A tryptophan on one of the target's helices marks this binding site, with hydrophobic side chains around it and charged ones nearby. The target was a sigma-70 family RNA polymerase sigma factor from Bacillota, possibly a single domain of it, and the binder was an 83-residue minibinder. All structures and outcomes described here were computed, and none was measured in an experiment.

Target sequence: MYEKKQKRKKVESMEDLKIIQLYWEREESAIIQTKEKYGKTMEQLAYRLLFDYQDTEECCSDTYWDLWNALPPNRPIHFKAFIMRICRCNAMNRLERREAKKRKCVMVEMTKELEETIPDETFQKTSEGELTVYIQDYLRSLPSDKRILFVRRYWYGDSIKELAVMFCMTQSSVKVSLFRMREQFKEMLVCQGVIESH

Starting binder sequence: SEARRYLLQLPTLQPEEVLEVIREVFRNADRFSERDLFRIFRDARSWVLFQAIAARGRGDEEAARRAEEVLERIFDVLDEYYE

A model of the two together, with the target as the first chain:
């Protein structure tokens, strides 16, 4: 049983060694053969993380480019694992950039309620790390249910509709709860001297 | 459902606790739809990232290093799942 699995991996490695050699020979057919053997698996992996056809296609394209530039000088013993790790890294990087944009949009929405009392550039130019510190300070003051609601809105970027479903609340109740928490967050920032009252 | 419980629990967890949740979820991956499995993974990673960013922002390098280490280990869980 264990021996049969190792024999299959050795045969696959010999086939993969031929593909890797094409990369080392700078033969463009290396990419074609990689796509024929592993393309579907790459697309499925990327799509599971990205849930977007265009992002998936771009992620896979980036992965082929990375393979072209990594082989040479690499000669991976486990070519499939090498490919899928690069693909996962590219998908994760793309996902993080996409989620960061989503968070920034929601945080800009939040900070517009505060703008009347804050120099405009404090929140718009504040690095993600600085704002995150202030949010963490506020979260420490909250009971668990309110903390979770605030984090899902302002860090994860969940919509009011999604939050209503998740928390078994009306959308109106979610809006009211978030409004109260924004006002408390503003008051905390005023007390800490981050922003000025009015 | 079962995924909802994990998603609501995540913002209450320290990085090391998040890692243990992810290990448990992937050990029992067949109990989740693929959508829910990866939703839990993505939200777990994002929460540990929040804690790393916040620790860096306040200058707590030890907390930041520990959270960043957990980010790497969460990725390793995904790697093992696909191998």
């Amino acid at each position: 049983m264990y021996e049969k699995k190792q024999k299959r991996k050795k045969v696959e490695s010999m086939e993969d060694l031929k593909i890797i050699q094409l990369y080392w020979e700078r033969e463009e057919s290396a990419i074609i053969q990689t796509k024929e053997k592993y393309g579907k698996t790459m697309e499925q992996l990327a799509y599971r993380l990205l849930f977007d056809y265009q992002d998936t296609e771009e992620c896979c394209s980036d992965t082929y480019w990375d393979l072209w530039n990594a082989l040479p000088p690499n000669r991976p013993i486990h070519f499939k694992a090498f490919i899928m790790r690069i693909c996962r890294c590219n998908a994760m990087n793309r996902l993080e950039r996409r989620e960061a944009k989503k968070r920034k949009c929601v945080m800009v929405e939040m900070t517009k309620e505060l703008e009347e009392t804050i120099p405009d550039e404090t929140f718009q130019k504040t690095s993600e790390g600085e704002l995150t510190v202030y949010i963490q300070d506020y979260l420490r003051s909250l009971p668990s249910d309110k903390r979770i609601l605030f984090v899902r809105r302002y860090w994860y970027g969940d919509s009011i509709k999604e939050l209503a479903v998740m928390f078994c609340m009306t959308q109106s109740s979610v809006k009211v709860s978030l409004f109260r928490m924004r006002e408390q967050f503003k008051e905390m920032l005023v007390c800490q001297g981050v922003i000025e009252s009015h | 459902s079962e995924a909802r419980r994990y998603l609501l629990q995540l913002p209450t967890l320290q990085p090391e606790e998040v890692l243990e949740v992810i290990r448990e979820v992937f050990r029992n991956a067949d109990r989740f739809s693929e959508r829910d499995l990866f939703r839990i993974f993505r939200d777990a990673r994002s929460w540990v990232l929040f804690q790393a960013i916040a620790a860096r922002g306040r200058g707590d390098e030890e907390a930041a290093r520990r959270a960043e280490e957990v980010l790497e280990r969460i990725f390793d869980v995904l790697d093992e799942y696909y191998e």

In the starting model, binder helix 3 ran across the site and met that tryptophan, Trp155. Helix 1 lay against target Ile148, Val151 and Met166, and helix 4 against target Arg88 and Met92. Each mutant was built on and compared with the current lead, initially the starting design.

## Mutant 1

Arg35Val was predicted to be severely damaging. Arg35, in binder helix 3, had packed against target Phe51, and the mutant could not be placed reliably on the target. A short, branched valine may lack the reach to cover that ring.

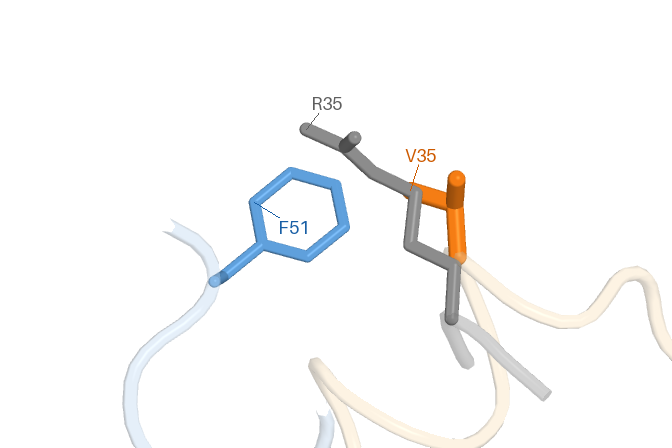
Arg35Val beside target Phe51, with the old side chain in gray, the new one in orange and the target in blue. The close-ups each come from a single predicted structure, whose polar contacts are dashed; the text follows the consensus of the predictions, so the two can differ.

## Mutant 2

Pro11Met + Phe50Val ranked far lower. Binder Pro11, in helix 1, had rested on target Ile148 and Val151, while Phe50, in helix 3, lay among target Thr132, Ile135, Gln136, Leu139 and Trp155. No dependable complex emerged. Valine would fill much less of that pocket, although either edit could have been responsible.

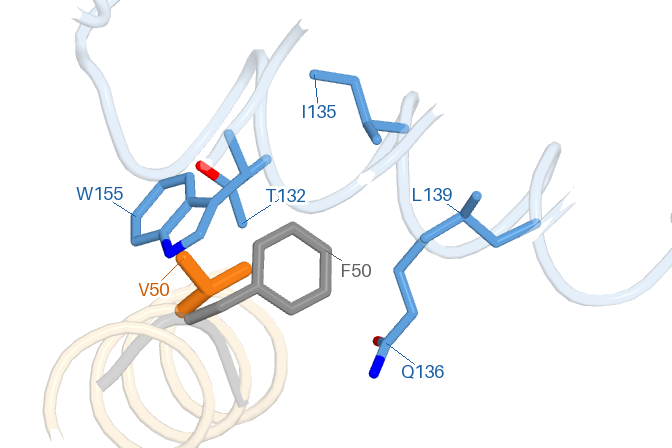
Phe50Val, overlaid on the earlier pose, with target Thr132, Ile135, Gln136, Leu139 and Trp155.

## Mutant 3

Leu8Arg + Asp43Glu was predicted to be tolerated, ranking about level with the current lead, and was not retained. In helix 1, Arg8 kept leucine's contact with target Met166 but not with Phe167. In helix 3, Glu43 preserved the salt bridge to target Arg152 and the packing and backbone hydrogen bond with Tyr156, suggesting room for either acid.

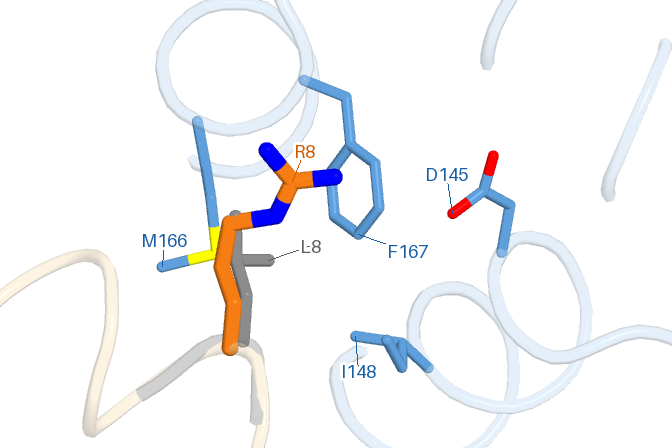
Leu8Arg with target Ile148, Met166 and Phe167.

## Mutant 4

With Arg35Gln + Arg45Glu, predicted binding was much weaker. Gln35 still packed on target Phe51. The charge reversal at position 45, in helix 3, exchanged packing on target Met92 and a salt bridge with Glu96 for a salt bridge with Arg103. A negative charge may be unwelcome near Glu96, but the edits were not separated.

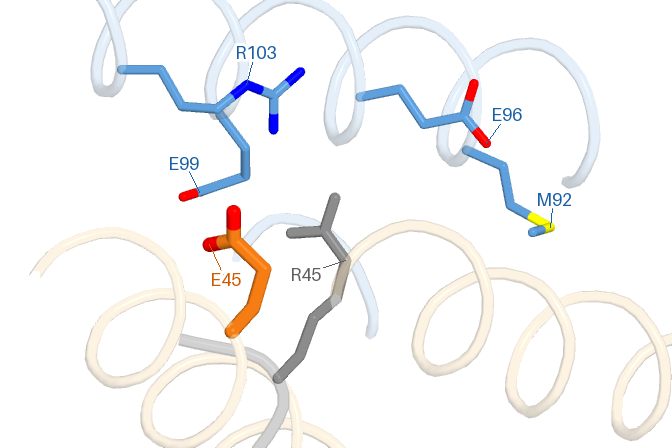
Arg45Glu with target Met92, Glu96, Glu99 and Arg103.

## Mutant 5

Predicted affinity fell sharply with Arg42Tyr + Phe50Ile + Ala54Ile, all in helix 3. Arg42 had hydrogen-bonded to the backbone of target Leu49 and packed on Leu95, and Ala54 had sat against target Thr132 and Gln136. The binding pose became uncertain. Removing the Phe50 ring or crowding its neighbourhood with Ile54 could each have contributed.

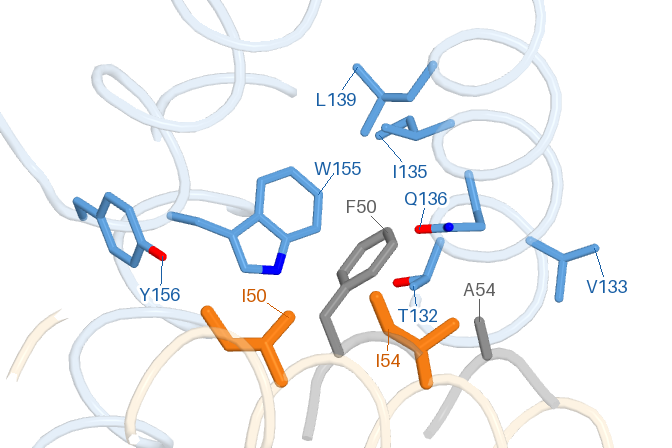
Phe50Ile + Ala54Ile with target Thr132, Gln136, Leu139 and Trp155.

## Mutant 6

Arg58Gly ranked far below the current lead. Arg58, late in helix 3, had packed on target Val133 and hydrogen-bonded to Gln136, and without it no credible pose was found. Those interactions apparently outweighed any repulsion from target Arg140, though glycine may also have loosened the helix.

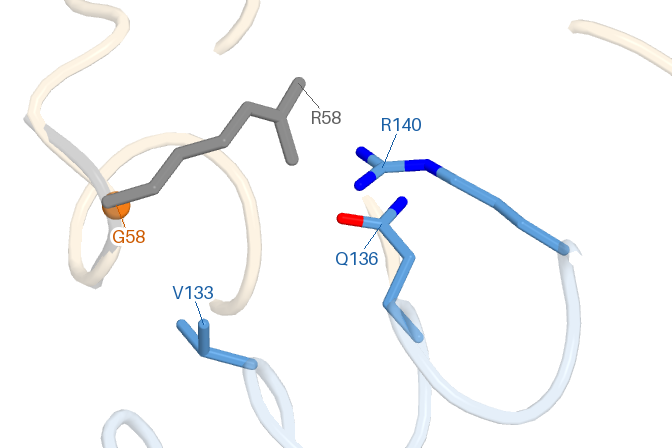
Arg58Gly, overlaid on the earlier pose, with target Val133, Gln136 and Arg140.

## Mutant 7

For Trp47Phe + Tyr82Gln, a large drop in affinity was predicted. Trp47, in helix 3, had packed on target Val151. Tyr82, in the binder's terminal loop, had covered target Leu45 and Arg48 and hydrogen-bonded to the latter. Both edits removed aromatic surface, a possible reason why the mutant had no well-defined pose.

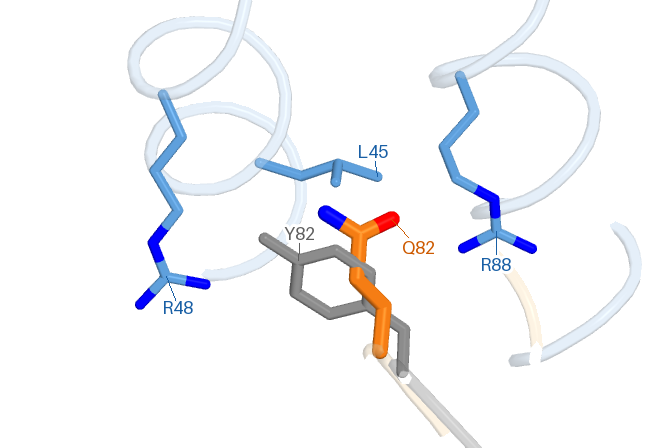
Tyr82Gln, overlaid on the earlier pose, with target Leu45, Arg48 and Arg88.

## Mutant 8

Pro11Ala + Arg39Glu + Arg58Glu was predicted to be highly damaging. Both helix 3 arginines had been near positive target residues, Arg152 and Arg140 respectively, but Arg39 had also formed a salt bridge with target Asp158, which glutamate would repel. Alanine offered less surface to target Ile148 and Val151. The complex was too uncertain to distinguish these effects.

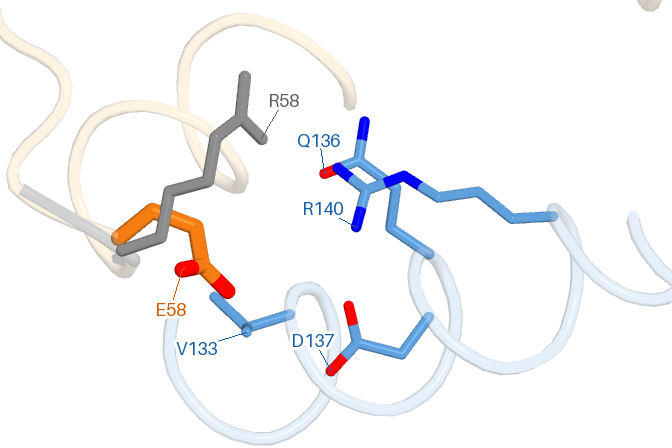
Arg58Glu, overlaid on the earlier pose, with target Val133, Gln136, Asp137 and Arg140.

## Mutant 9

Arg35Leu made predicted binding much weaker. Leu35 held no consistent contact, and binder Phe38 took over target Phe51 while leaving Arg48. Binder Arg42 also lost its hydrogen bond to the target backbone. Together with the valine result, this suggested that hydrophobicity alone could not replace arginine's length or charge.

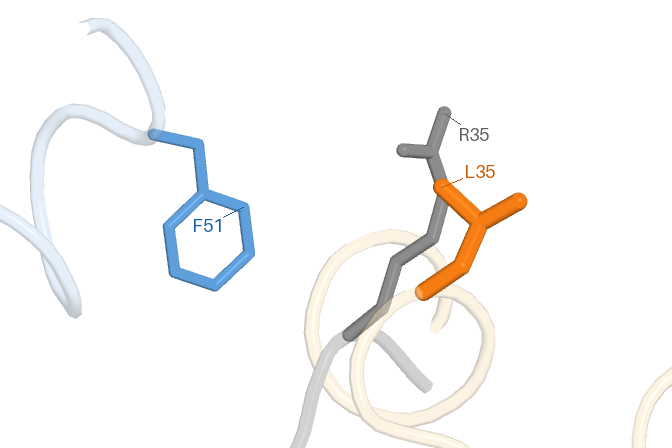
Arg35Leu beside target Phe51.

## Mutant 10

Leu49Gln ranked far higher and became the current lead. Binder Leu49, in helix 3, had packed against target Glu96, and glutamine kept that packing while adding a hydrogen bond. An amide probably suits a neighbouring carboxylate better than a hydrocarbon does. Nearby, binder Arg45 moved its salt bridge from target Glu96 to Glu99.

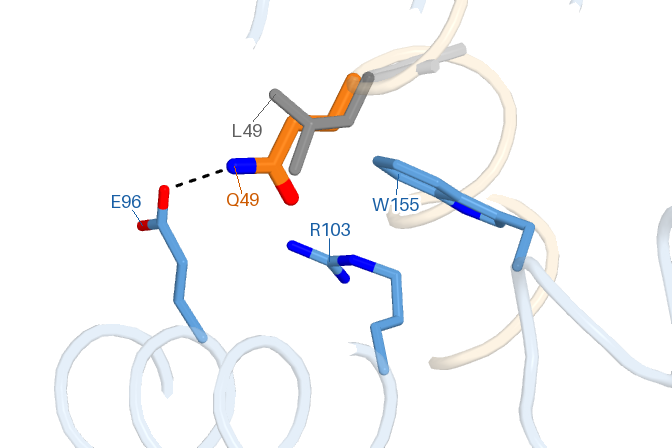
Leu49Gln with target Glu96, Arg103 and Trp155.

## Mutant 11

Predicted affinity fell steeply for Arg4Ala + Phe75Asn + Asp79Val. In helix 1, alanine gave up Arg4's packing and hydrogen bond with target Met166. In helix 4, Phe75 had packed on target Arg88 and Met92, whereas Asn75 only grazed Met92, and Val79 replaced a salt bridge to Arg88 with packing. Weakening two separate patches at once plausibly explained the result.

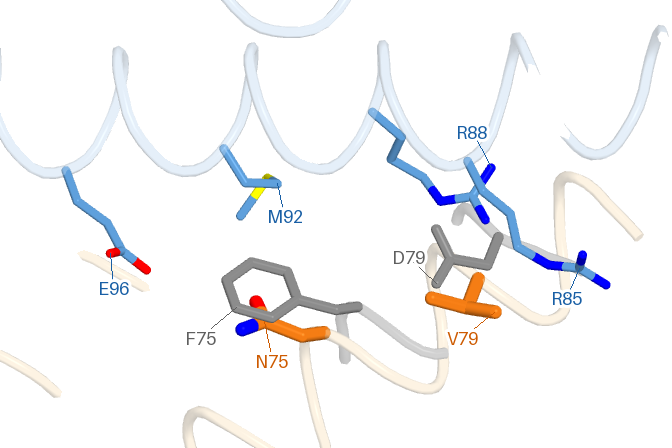
Phe75Asn + Asp79Val with target Arg85, Arg88 and Met92.

## Mutant 12

Arg39Lys left predicted binding essentially unchanged and was not carried forward. Lysine stayed near the like-charged target Arg152 but lost the salt bridge to Asp158, so that bridge seemed to contribute little.

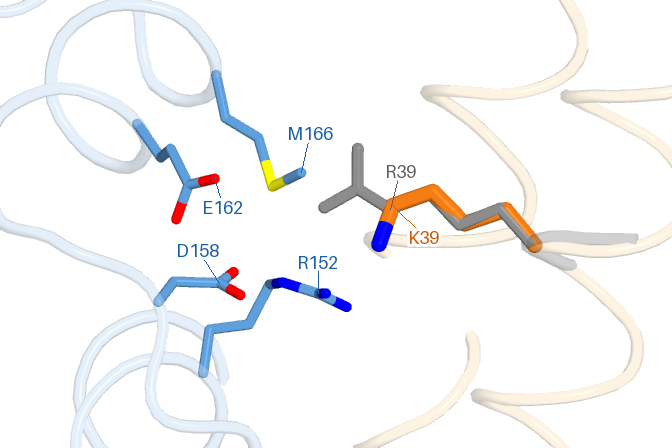
Arg39Lys with target Arg152, Asp158, Glu162 and Met166.

## Mutant 13

Phe50Ile, this time alone, ranked much lower. Phenylalanine had packed on target Thr132 and Trp155 in the current lead, but isoleucine reached only Trp155. Binder Ser46 also lost its hydrogen bonding to Trp155. The ring therefore appeared both to fill the pocket and to position helix 3, consistent with the earlier valine and isoleucine mutants.

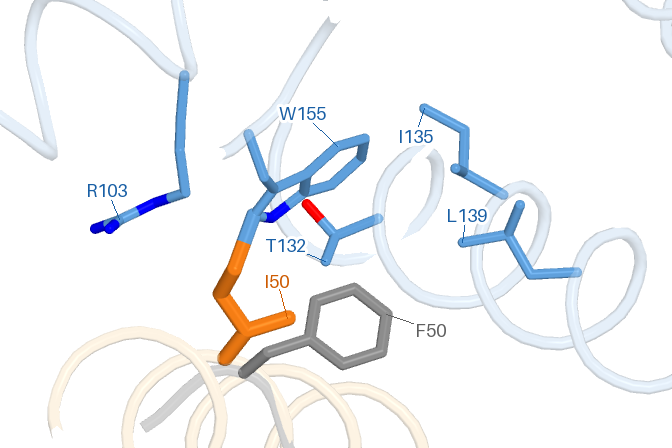
Phe50Ile with target Thr132, Ile135, Leu139 and Trp155.

## Mutant 14

Phe75Tyr + Asp79Val was predicted to be advantageous and became the current lead, with Gln49 retained. Tyr75 packed on target Met92, though not on Arg88, against which Val79 packed in place of the salt bridge. Binder Phe38 shifted from target Arg48 onto Leu50, Phe51 and Leu95. The comparison with mutant 11 suggested that Val79 was compatible with a design keeping Arg4 and a ring at position 75, but neither edit could be credited alone.

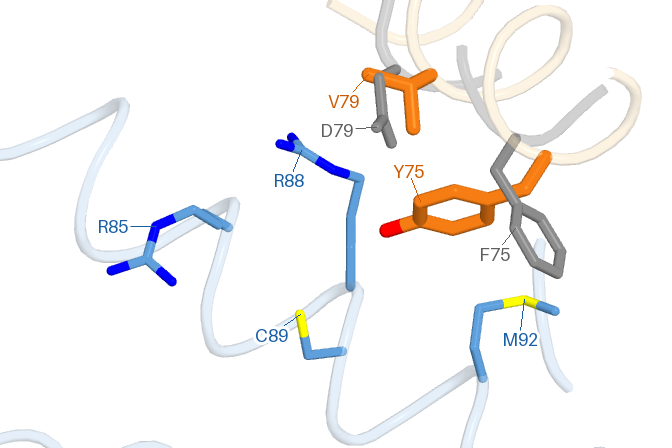
Phe75Tyr + Asp79Val with target Arg85, Arg88, Cys89 and Met92.

## Mutant 15

Arg39Leu + Ile53Ser + Gly57Asp, all in helix 3, gave much weaker predicted binding. Ile53 had packed on target Thr132 and Trp155, and serine made no lasting contact. Positions 39 and 57 had only brushed the target beforehand, although binder Arg58 now lost its packing on target Val133. The missing hydrophobic bulk at position 53 was a likely but unproven cause.

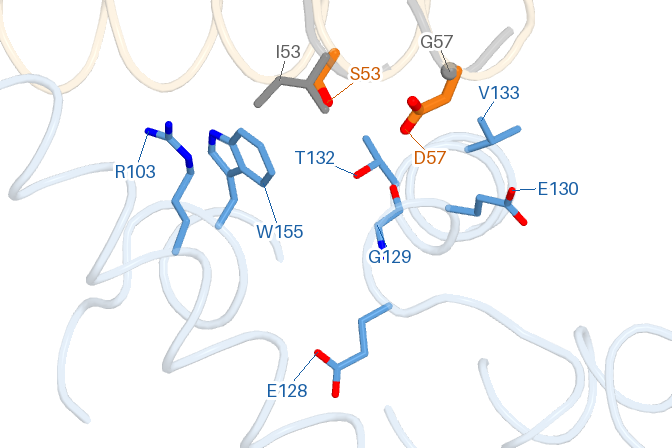
Ile53Ser + Gly57Asp with target Gly129, Thr132, Val133 and Trp155.

## Mutant 16

A far lower rank followed Arg35Leu + Gln49Arg + Leu78Gln. This time Leu35 packed on target Phe51, and Gln78, in helix 4, kept leucine's contact with target Leu49. Gln49 had lightly touched target Glu96, Arg103 and Trp155, while Arg49 only skimmed the like-charged Arg103. These modest changes did not explain so large a loss, but Arg35Leu had already been damaging alone.

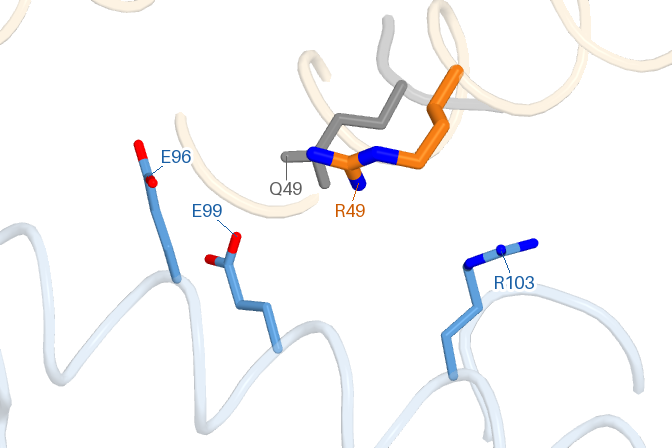
Gln49Arg with target Glu96, Glu99 and Arg103.

## Mutant 17

Predicted affinity rose with Phe41Ile + Gln51His + Glu62Ala, which became the current lead. In helix 3, Ile41 gave up phenylalanine's packing on target Met92, and His51 made a marginal new contact with target Gln136. Position 62, in helix 4, had no regular target contact before or after. Binder Leu78 moved from target Leu49 to Met92, and binder Trp47 gained Trp155. The benefit may thus have come from indirect repacking, and could not be assigned to one edit.

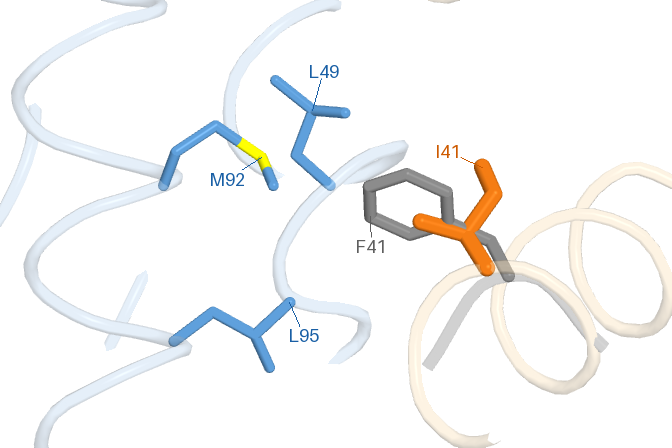
Phe41Ile with target Leu49, Met92 and Leu95.

## Mutant 18

Leu8Val ranked far lower. Leu8 had packed on target Ile148, Met166 and Phe167, and the shorter valine no longer reached Phe167. Arginine had also missed Phe167 yet was tolerated alongside Asp43Glu in an earlier design, so that contact was probably not the whole cause. Valine's shortness or lower helix propensity may have mattered.

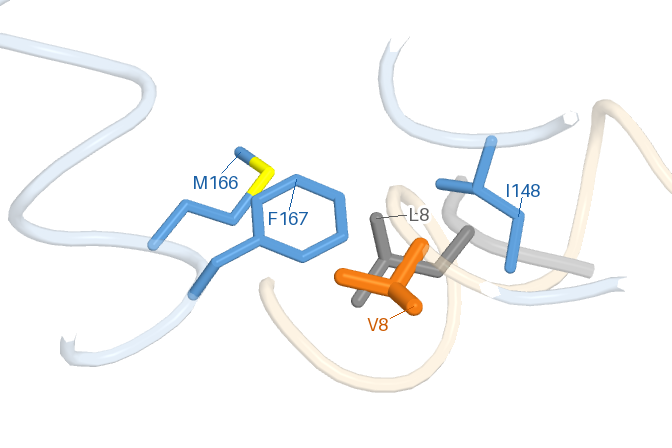
Leu8Val with target Ile148, Met166 and Phe167.

## The final design

The best design was mutant 17, carrying Phe41Ile + Leu49Gln + Gln51His + Glu62Ala + Phe75Tyr + Asp79Val. It ranked far higher than the starting design, and its interface was predicted with confidence.

Final binder sequence: SEARRYLLQLPTLQPEEVLEVIREVFRNADRFSERDLFRIIRDARSWVQFHAIAARGRGDEAAARRAEEVLERIYDVLVEYYE

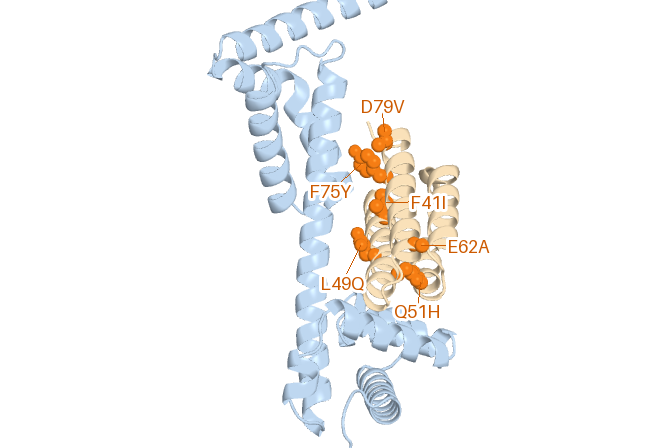
The final complex, with the target in pale blue, the binder in pale orange and the side chains that differ from the start as orange spheres.

## What the predictions favored

The predictions favored a helix anchored around target Trp155. Binder Phe50 filled the pocket formed with Thr132, Ile135, Gln136 and Leu139, supported by packing from binder Trp47 and Ile53 and hydrogen bonding from Ser46. Single edits also supported arginine at position 35 against target Phe51, arginine at 58 against Val133 and Gln136, leucine at 8 against Ile148, Met166 and Phe167, and glutamine at 49 beside Glu96.

Evidence from combined edits was less direct. It favored an aromatic residue at binder position 75 over target Met92, accepted valine at 79 against Arg88, and allowed either acid at 43 opposite Arg152. The final model also kept binder Phe38 on the patch around target Phe51, Arg4 bonded to the Met166 backbone, and Tyr82 on Arg48 and Leu49.

The clearest things to avoid, by these predictions, were short, branched side chains at binder positions 8 and 50, valine or leucine at 35, and glycine at 58. Relieving like-charge neighbours or preserving every salt bridge was a poorer guide than keeping the hydrophobic patches covered and placing a polar partner beside target Glu96.